The target was a DUF4280 domain-containing protein.

Target sequence: MPGYLLTTATVATCPHGGSASFTASQDRVLADGAPVLVVSDSTTIAGCPFMVGNVASPCTTVRWQAPAVRVTAGDPVLLDTSVGLCLSAASAPQGTLQISTNQSKVEGT

Starting minibinder sequence: SPPNRIPFTLEVRGVTQPLTLQANFSRREERRFRRFMRRLEREGWASMSEDELRRRFDELRALLSSASAREAVEDLFNIMVGLRNQ

In silico complex, binder last:
């Protein structure tokens, strides 16, 4: 499924308002001025206020699924059609990452 | 100081795809890369076989002195093949 490549400039949040931070493993190829992300790149979440009852269960990391099939930079790249599972510290899925801003010029599969 | 940033565009299915290479290119290597890309666009890289495109990229990569430049060109090849194959 085609989608626009994710970069370090992508703005995304967990369903509870926590902010994603991306660490790119490469800075050699840029899309719209920012390094392209791959499926193995670390994505962390800060500031998630999610609670289960009275117990804090913030999203802290993202597990990526459905990266590009054809476009690679060592590893498959991430697309705005990829699925980022937001995980608690106990690795419990707590929703999917929501992309609010991404470049709309470089598209792939 | 940061490595050279070499902006360029590709035409893929009629859509302009803006990309940048960022790596340790000498000024001569940067000029060689720009000529290489202009030649690929003129010769219709999107319709070249993957083997021919690989050979062209391998020839360029062999002329680059730094590991970062060679890695950038290798990543570019893989991205370009993926971009045209929708």
């Amino acid at each position: 499924m085609p989608g626009y490549l994710l970069t370090t400039a992508t703005v995304a949040t967990c369903p509870h308002g926590g902010s994603a931070s991306f660490t790119a493993s490469q800075d050699r190829v840029l899309a719209d001025g920012a390094p392209v992300l791959v499926v193995s790149d670390s994505t962390t979440i800060a500031g998630c206020p999610f609670m289960v009852g009275n117990v804090a269960s913030p999203c802290t990391t993202v597990r990526w699924q459905a990266p590009a099939v054809r476009v690679t930079a060592g590893d498959p790249v991430l697309l705005d059609t990829s699925v980022g599972l937001c995980l608690s510290a106990a690795s419990a899925p707590q929703g999917t990452l929501q992309i609010s801003t991404n470049q709309s010029k470089v598209e792939g599969t | 100081s940061p490595p050279n940033r070499i902006p360029f565009t590709l035409e893929v299915r009629g859509v302009t795809q803006p990309l940048t290479l960022q790596a340790n290119f000498s000024r001569r290597e940067e000029r060689r890369f720009r000529r290489f890309m202009r030649r690929l666009e003129r010769e219709g890289w999107a319709s070249m076989s993957e083997d021919e495109l690989r050979r062209r990229f391998d020839e360029l990569r062999a002329l680059l002195s730094s590991a970062s430049a060679r890695e950038a060109v290798e990543d570019l090849f893989n991205i370009m093949v993926g971009l045209r194959n929708q």

Every structure and outcome here came from computation, and none from measurement.

## Candidate 1

With binder leucine 21 changed to tyrosine and glutamate 71 to aspartate, the modelled interface deteriorated. Leu21, on strand 2, had only grazed the target's Arg28 and Val29, while Glu71, on helix 3, had formed a salt bridge with that arginine. Aspartate keeps the charge but shortens the reach, and tyrosine needs more room than leucine. Either could have mattered, but the candidate had no reliable pose to inspect.

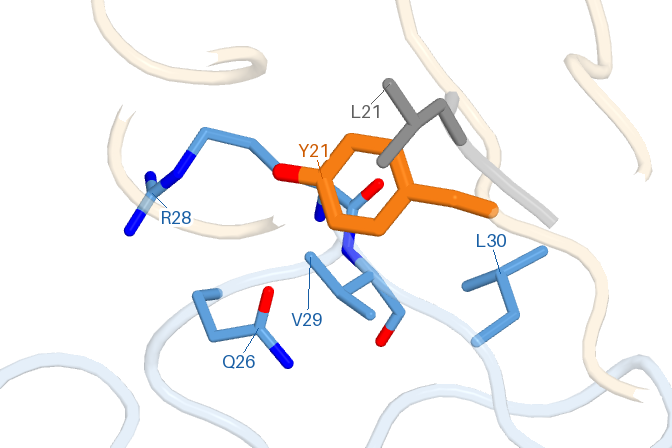
Leucine 21 (gray) to tyrosine (orange), overlaid on the earlier pose, with target Gln26, Arg28, Val29 and Leu30 in blue. Each close-up shows one of several predicted models, with close polar atoms joined by dashes; the discussion ignores those that don't recur across predictions.

## Candidate 2

Next came leucine 19 to lysine, alanine 72 to proline and glutamine 86 to methionine, and the modelled interface deteriorated sharply. The binder could no longer be placed with confidence. Its Leu19 had rested against target Val106, and its Ala72 against target Arg28, whereas its terminal Gln86 had hardly taken part. A charge in a hydrophobic contact and a proline in a helix were both plausible culprits.

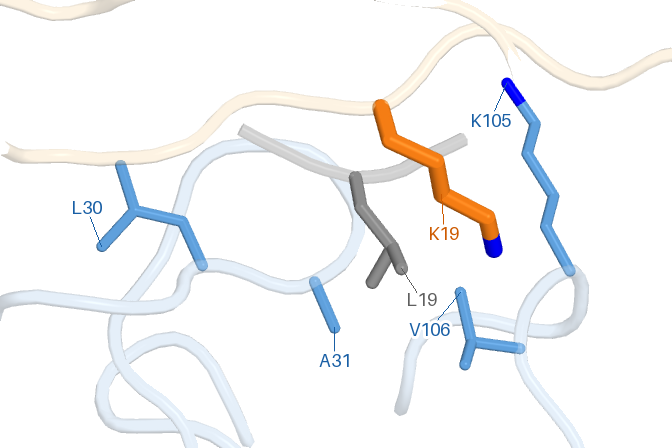
Leucine 19 to lysine, overlaid on the earlier pose, near target Leu30, Ala31, Lys105 and Val106.

## Candidate 3

Mutating arginine 13 to histidine and alanine 72 to arginine made the modelled interface much worse, leaving no dependable pose. The binder's Arg13, in a loop, had merely brushed target Glu107. Position 72, however, lay against target Arg28, where another long, positive side chain may have brought both crowding and repulsion.

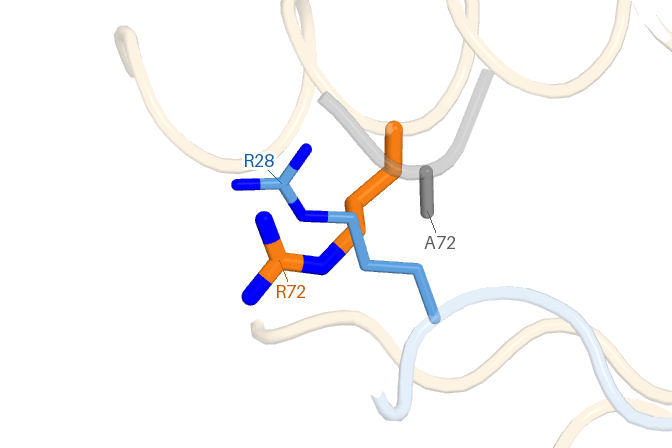
Alanine 72 to arginine, beside target Arg28.

## Candidate 4

Arginine 13 to lysine, leucine 19 to proline and glutamate 71 to arginine came together, and the modelled interface deteriorated. The pose was uncertain, so any explanation rested on chemistry. Lysine preserved the loop's charge, but proline tends to disrupt a strand, and Arg71 reversed the charge that had paired with target Arg28.

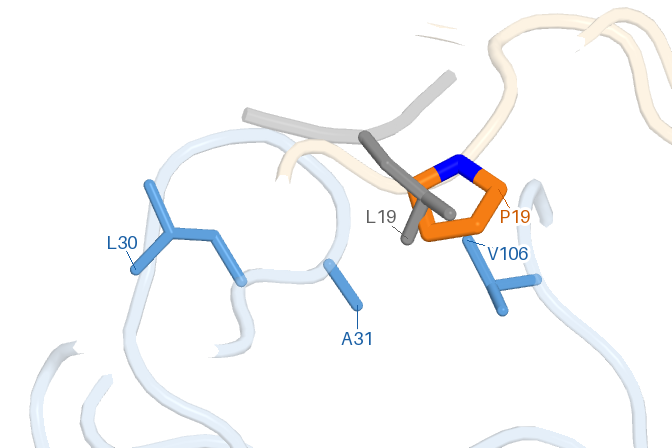
Leucine 19 to proline, near target Leu30, Ala31 and Val106.

## Candidate 5

After alanine 72 to aspartate and asparagine 78 to arginine, both on helix 3, the modelled interface deteriorated severely, with no convincing placement. An acid near target Arg28 might sound attractive, but the spot occupied by alanine may have been too tight for it. The new arginine, meanwhile, replaced a residue skimming target Arg70 and Thr72, and could have met a like charge.

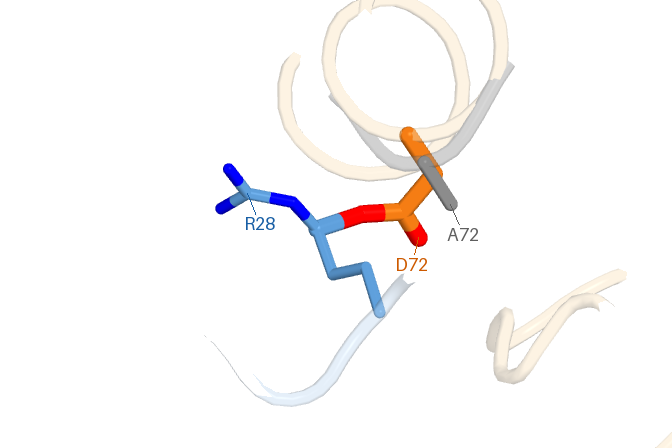
Alanine 72 to aspartate, beside target Arg28.

## Candidate 6

This candidate carried glutamine 17 to serine and aspartate 75 to tryptophan, and the modelled interface improved. On strand 2, Gln17 had hydrogen-bonded to the backbone of target Glu107; serine instead sat against target Val106. On helix 3, tryptophan gave up the salt bridge to target Arg28, kept the contact with Ala73 and spread onto Gln26 and Val29.

The added packing may have outweighed the lost polar contacts, including a hydrogen bond from binder Arg5 to target Gly33, though neither mutation could be credited alone. Both were carried forward.

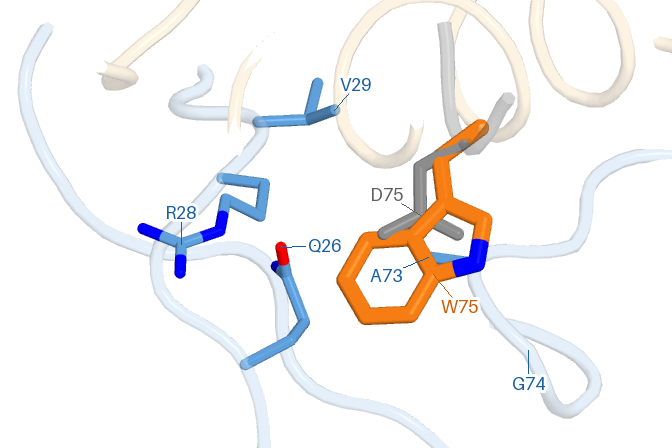
Aspartate 75 to tryptophan, among target Gln26, Arg28, Val29, Ala73 and Gly74.

## Candidate 7

A single mutation, leucine 21 to glutamine, caused a large deterioration of the modelled interface and left the pose unresolved. Leucine's faint contacts with target Arg28 and Val29 did not explain so large an effect. Perhaps it supported the binder's own hydrophobic packing, holding strand 2 in place as a polar glutamine could not.

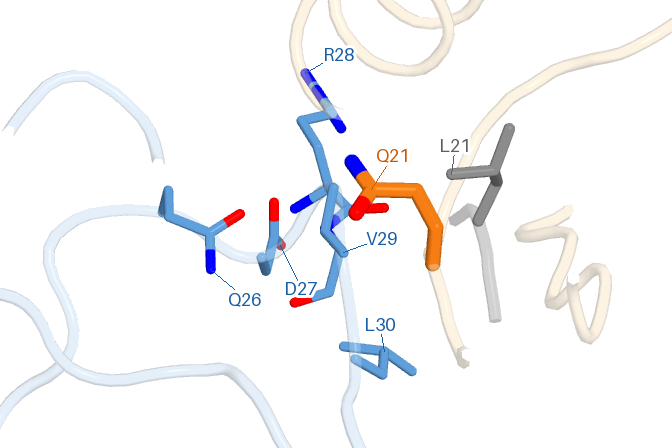
Leucine 21 to glutamine, overlaid on the earlier pose, along target Gln26 through Leu30.

## Candidate 8

When glutamine 22 went to arginine, tryptophan 75 to aspartate and glycine 82 to alanine, the modelled interface deteriorated greatly. No trustworthy pose emerged. The binder's Gln22 had hydrogen-bonded to the backbone of target Asp27 and Arg28, and arginine may have fitted poorly there. Alanine added bulk where helix 3 approached target Arg70, Val71 and Thr109, while position 75 simply regained its original residue. The effects could not be separated.

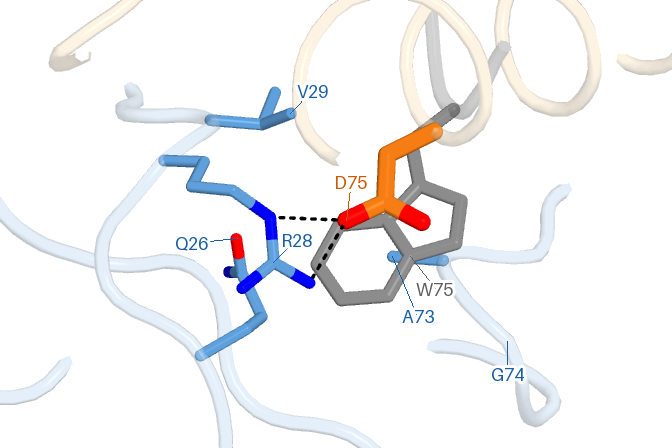
Tryptophan 75 to aspartate, near target Gln26, Arg28, Val29, Ala73 and Gly74.

## Candidate 9

Leucine 21 to phenylalanine, paired with leucine 83 to phenylalanine, gave a poorer modelled interface. Yet both rings made fuller contact than the leucines had: Phe21 with target Arg28, and Phe83, in the binder's tail, with target Val71 and Val106. The contacts therefore did not explain the result, although the rings may have strained the surrounding packing.

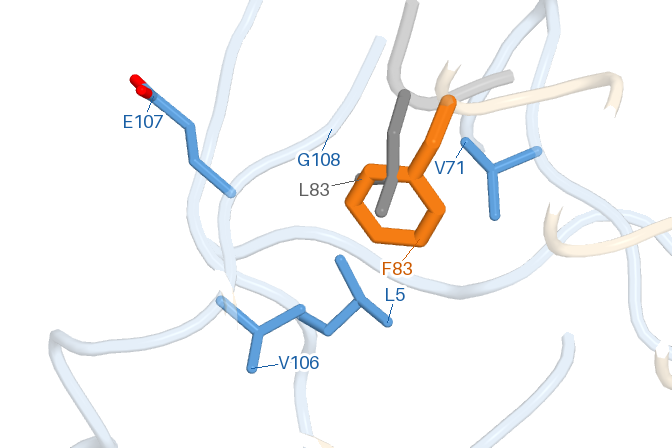
Leucine 83 to phenylalanine, near target Leu5, Val71, Val106, Glu107 and Gly108.

## Candidate 10

With tryptophan 75 to glutamine and isoleucine 79 to tryptophan, the modelled interface deteriorated steeply, and the binder's position became uncertain. Its Ile79 had nestled against target Val29 and Val71, a hydrophobic patch suited to a compact aliphatic side chain. Tryptophan may have been too large there, and the ring one helical turn away was removed at the same time.

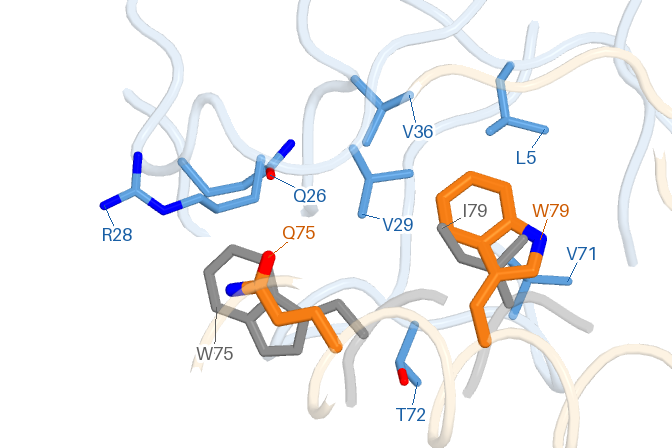
Isoleucine 79 to tryptophan and tryptophan 75 to glutamine, with target residues including Arg28, Val29 and Val71.

## Candidate 11

Changing only valine 15 to arginine improved the modelled interface. Valine, on strand 2, had made no lasting contact with the target. Arginine reached target Glu107, lay against it and formed a salt bridge, while also hydrogen-bonding to target Tyr4. Its length and charge probably recruited partners that valine could not. Elsewhere, binder Gln22 gained a hydrogen bond to target Asp27, and binder Asn85 a backbone hydrogen bond to target Thr109. Arg15 joined the best design so far.

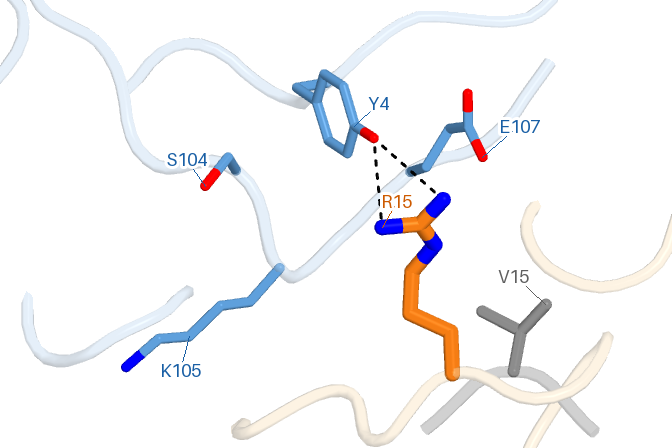
Valine 15 to arginine, with target Tyr4, Ser104, Lys105 and Glu107.

## Candidate 12

Glutamine 22 to isoleucine and leucine 76 to phenylalanine left the modelled interface far worse, without a credible pose. Isoleucine's side chain could not reproduce glutamine's hydrogen bond to target Asp27. On helix 3, Leu76 had only just reached target Val29, and a ring there may have disturbed the binder's own packing.

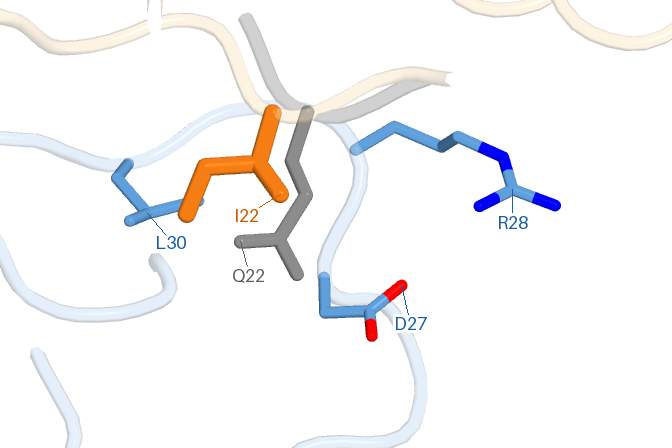
Glutamine 22 to isoleucine, overlaid on the earlier pose, beside target Asp27, Arg28 and Leu30.

## Candidate 13

Threonine 20 to tyrosine was tried alone, and the modelled interface deteriorated markedly. Tyrosine retained threonine's backbone pairing and packing with target Leu30, and also touched Gly33. Although other contacts formed nearby, binder Gln22 lost its hydrogen bond to target Asp27, and binder Ser68 and Leu83 lost their packing against target Arg28 and Val106, respectively. Such scattered changes suggested that the ring had shifted how the whole binder sat.

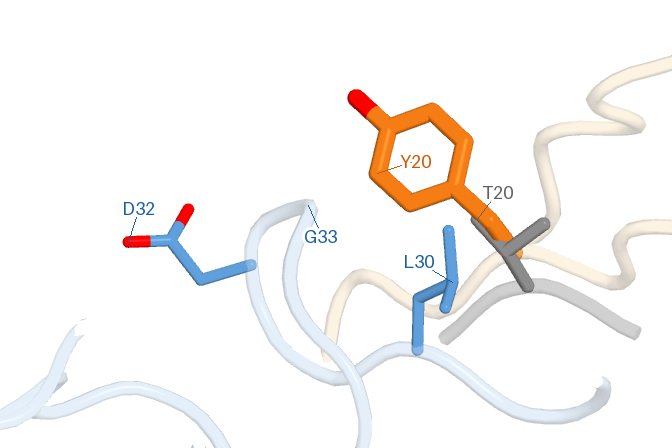
Threonine 20 to tyrosine, near target Leu30, Asp32 and Gly33.

## Candidate 14

Combining arginine 56 to leucine with tryptophan 75 to aspartate improved the modelled interface. Tryptophan had by then been lying across target Gln26, Arg28, Ala73 and Gly74. Aspartate restored the salt bridge to Arg28 and fitted against Val29 and Ala73. Binder position 56, on helix 2, had no persistent target contact before or after, so any contribution was presumably indirect.

Both mutations were kept, with the credit unresolved. The same reversal had appeared in candidate 8, which now cast more suspicion on its companions there.

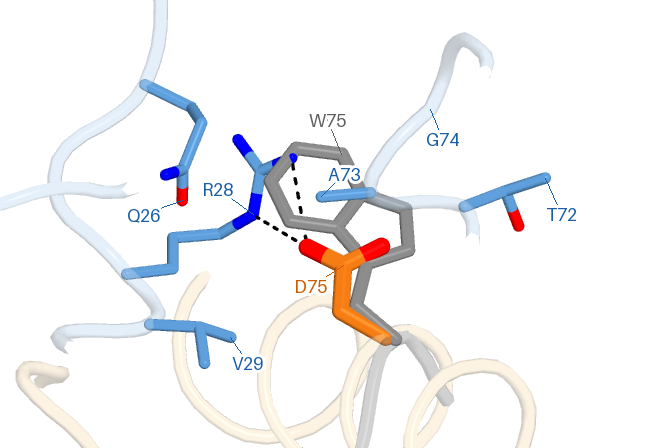
Tryptophan 75 to aspartate, with target residues including Arg28, Val29 and Ala73.

## Candidate 15

On mutating asparagine 85 to aspartate, the modelled interface deteriorated. This tail residue had lightly touched target Arg70 and Thr109, and aspartate formed a salt bridge with the arginine. Binder Asp75, however, lost its packing against target Val29. The contacts offered no clear explanation, but they showed that a new salt bridge did not guarantee a gain.

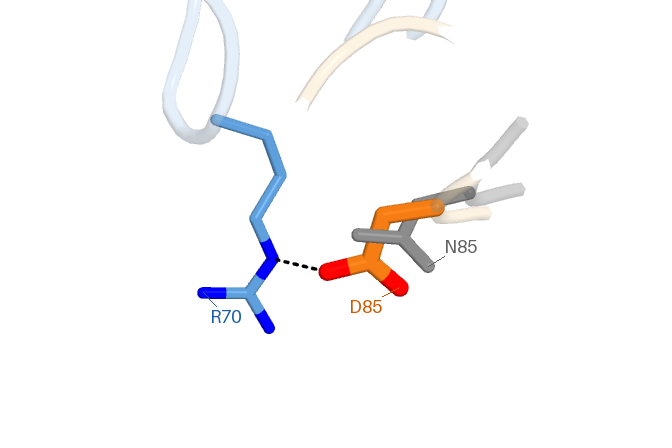
Asparagine 85 to aspartate, beside target Arg70.

## Candidate 16

Glycine 82 to tryptophan brought a severe deterioration of the modelled interface. At the end of helix 3, glycine had made a backbone-to-backbone hydrogen bond with target Thr109. Tryptophan instead lay against target Pro67, Pro76 and Val77, while binder Pro18 lost its pairing with target Asp32, and binder Gln22 its hydrogen bond to target Asp27. Accommodating the ring seemed to have displaced the binder.

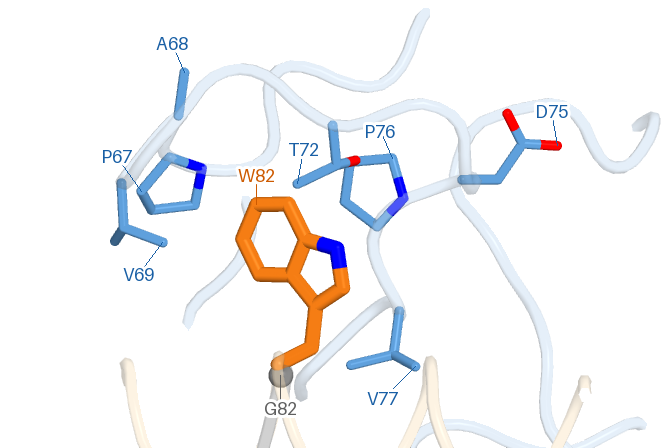
Glycine 82 to tryptophan, with the old binder overlaid on the new pose, near target Pro67, Pro76 and Val77.

## Candidate 17

Here glutamine 22 went to methionine and aspartate 75 to glutamate, and the modelled interface deteriorated substantially. Glutamate preserved aspartate's contacts, including the salt bridge to target Arg28. Methionine kept the backbone pairing with that arginine but lost the hydrogen bonding to target Asp27. This pointed toward position 22 without isolating it. Farther away, the losses included a salt bridge between binder Glu50 and target Arg70.

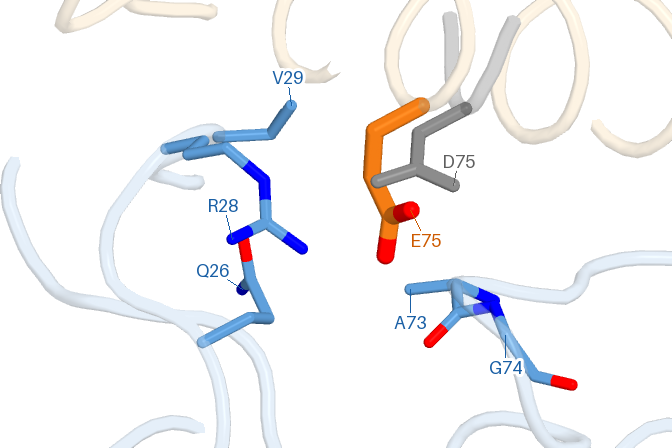
Aspartate 75 to glutamate, among target Gln26, Arg28, Val29, Ala73 and Gly74.

## Candidate 18

With arginine 13 to glycine, leucine 53 to arginine and asparagine 85 to aspartate, the modelled interface improved. None of the new residues held a steady target contact, and the old ones had at most brushed the surface. The gains lay elsewhere: binder Pro18 met target Val106, binder Leu76 met target Val29, and binder Val81 made a backbone hydrogen bond to target Arg70. Binder Ser17 and Asp75 gave up some contact.

The benefit therefore seemed indirect. Since Asp85 alone had been unfavorable, the other mutations or the combination probably accounted for it. All three were carried forward.

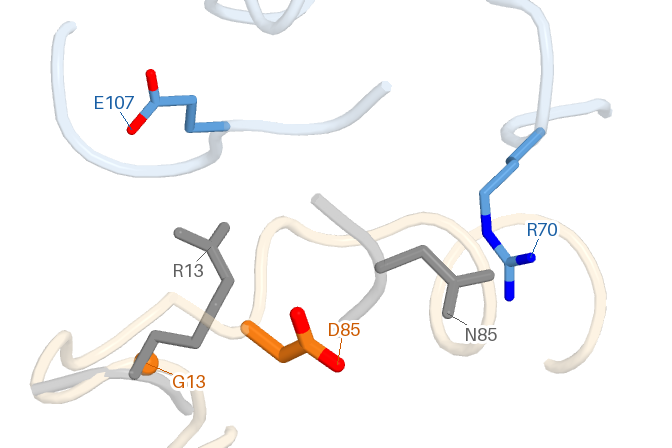
Arginine 13 to glycine and asparagine 85 to aspartate, with target Arg70 and Glu107.

## Candidate 19

Isoleucine 79 to valine and leucine 83 to alanine made the modelled interface deteriorate sharply. Valine still touched target Val29 and Val71, but alanine no longer reached target Val106 as leucine had. Both mutations removed hydrophobic volume and may have loosened the fit, with the more visible loss at position 83.

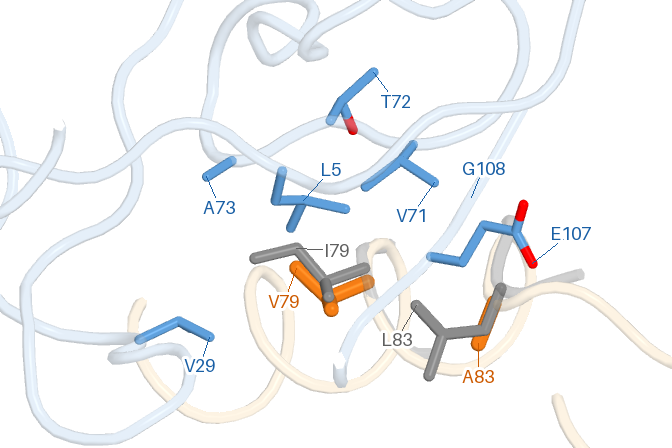
Isoleucine 79 to valine and leucine 83 to alanine, with target residues including Leu5, Val29 and Val71.

## The design and its lessons

Candidate 18 was the best overall, with a confidently predicted interface far better than the starting one. It carried arginine 13 to glycine, valine 15 to arginine, glutamine 17 to serine, leucine 53 to arginine, arginine 56 to leucine and asparagine 85 to aspartate.

Final sequence: SPPNRIPFTLEVGGRTSPLTLQANFSRREERRFRRFMRRLEREGWASMSEDERRRLFDELRALLSSASAREAVEDLFNIMVGLRDQ

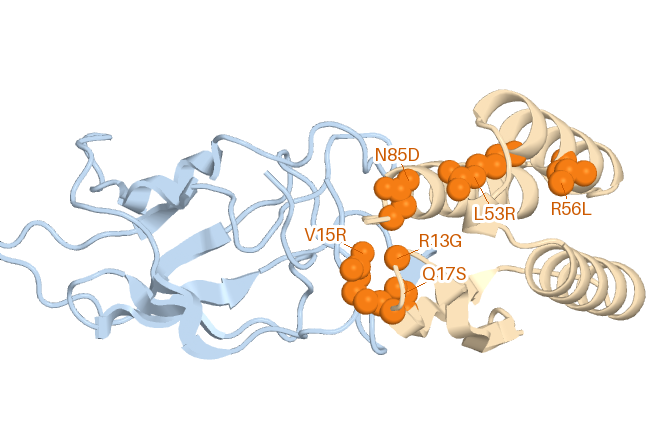
The final complex, with the target pale blue, the binder pale orange and side chains that differ from the start as orange spheres.

The predictions favored a binder whose strand 2 paired with the target's backbone, through Pro18, Thr20 and Gln22 opposite target Asp32, Leu30 and Arg28. Along that strand, they favored a modest side chain at 20, glutamine's hydrogen bonding at 22, and leucines at 19 and 21. Arginine at 15, facing target Glu107, was the only gain traced to a single mutation.

On helix 3, the favored arrangement surrounded target Arg28 with acids at 71 and 75 and a small alanine at 72. Hydrophobic Ile79 and the tail's Leu83 covered target Val29, Val71 and Val106, while binder Gly82 allowed a close approach to target Thr109. Binder Glu50 and Arg84 added salt bridges to target Arg70 and Glu107. Several of these preferences rested only on combined mutations or on the final contacts.

The predictions most clearly disfavored large rings at binder positions 20 and 82 and a polar glutamine at 21. More tentatively, they argued against prolines in the contacting strand or helix, positive charges beside target Arg28, replacing binder Gln22, and trimming the hydrophobic side chains at 79 and 83.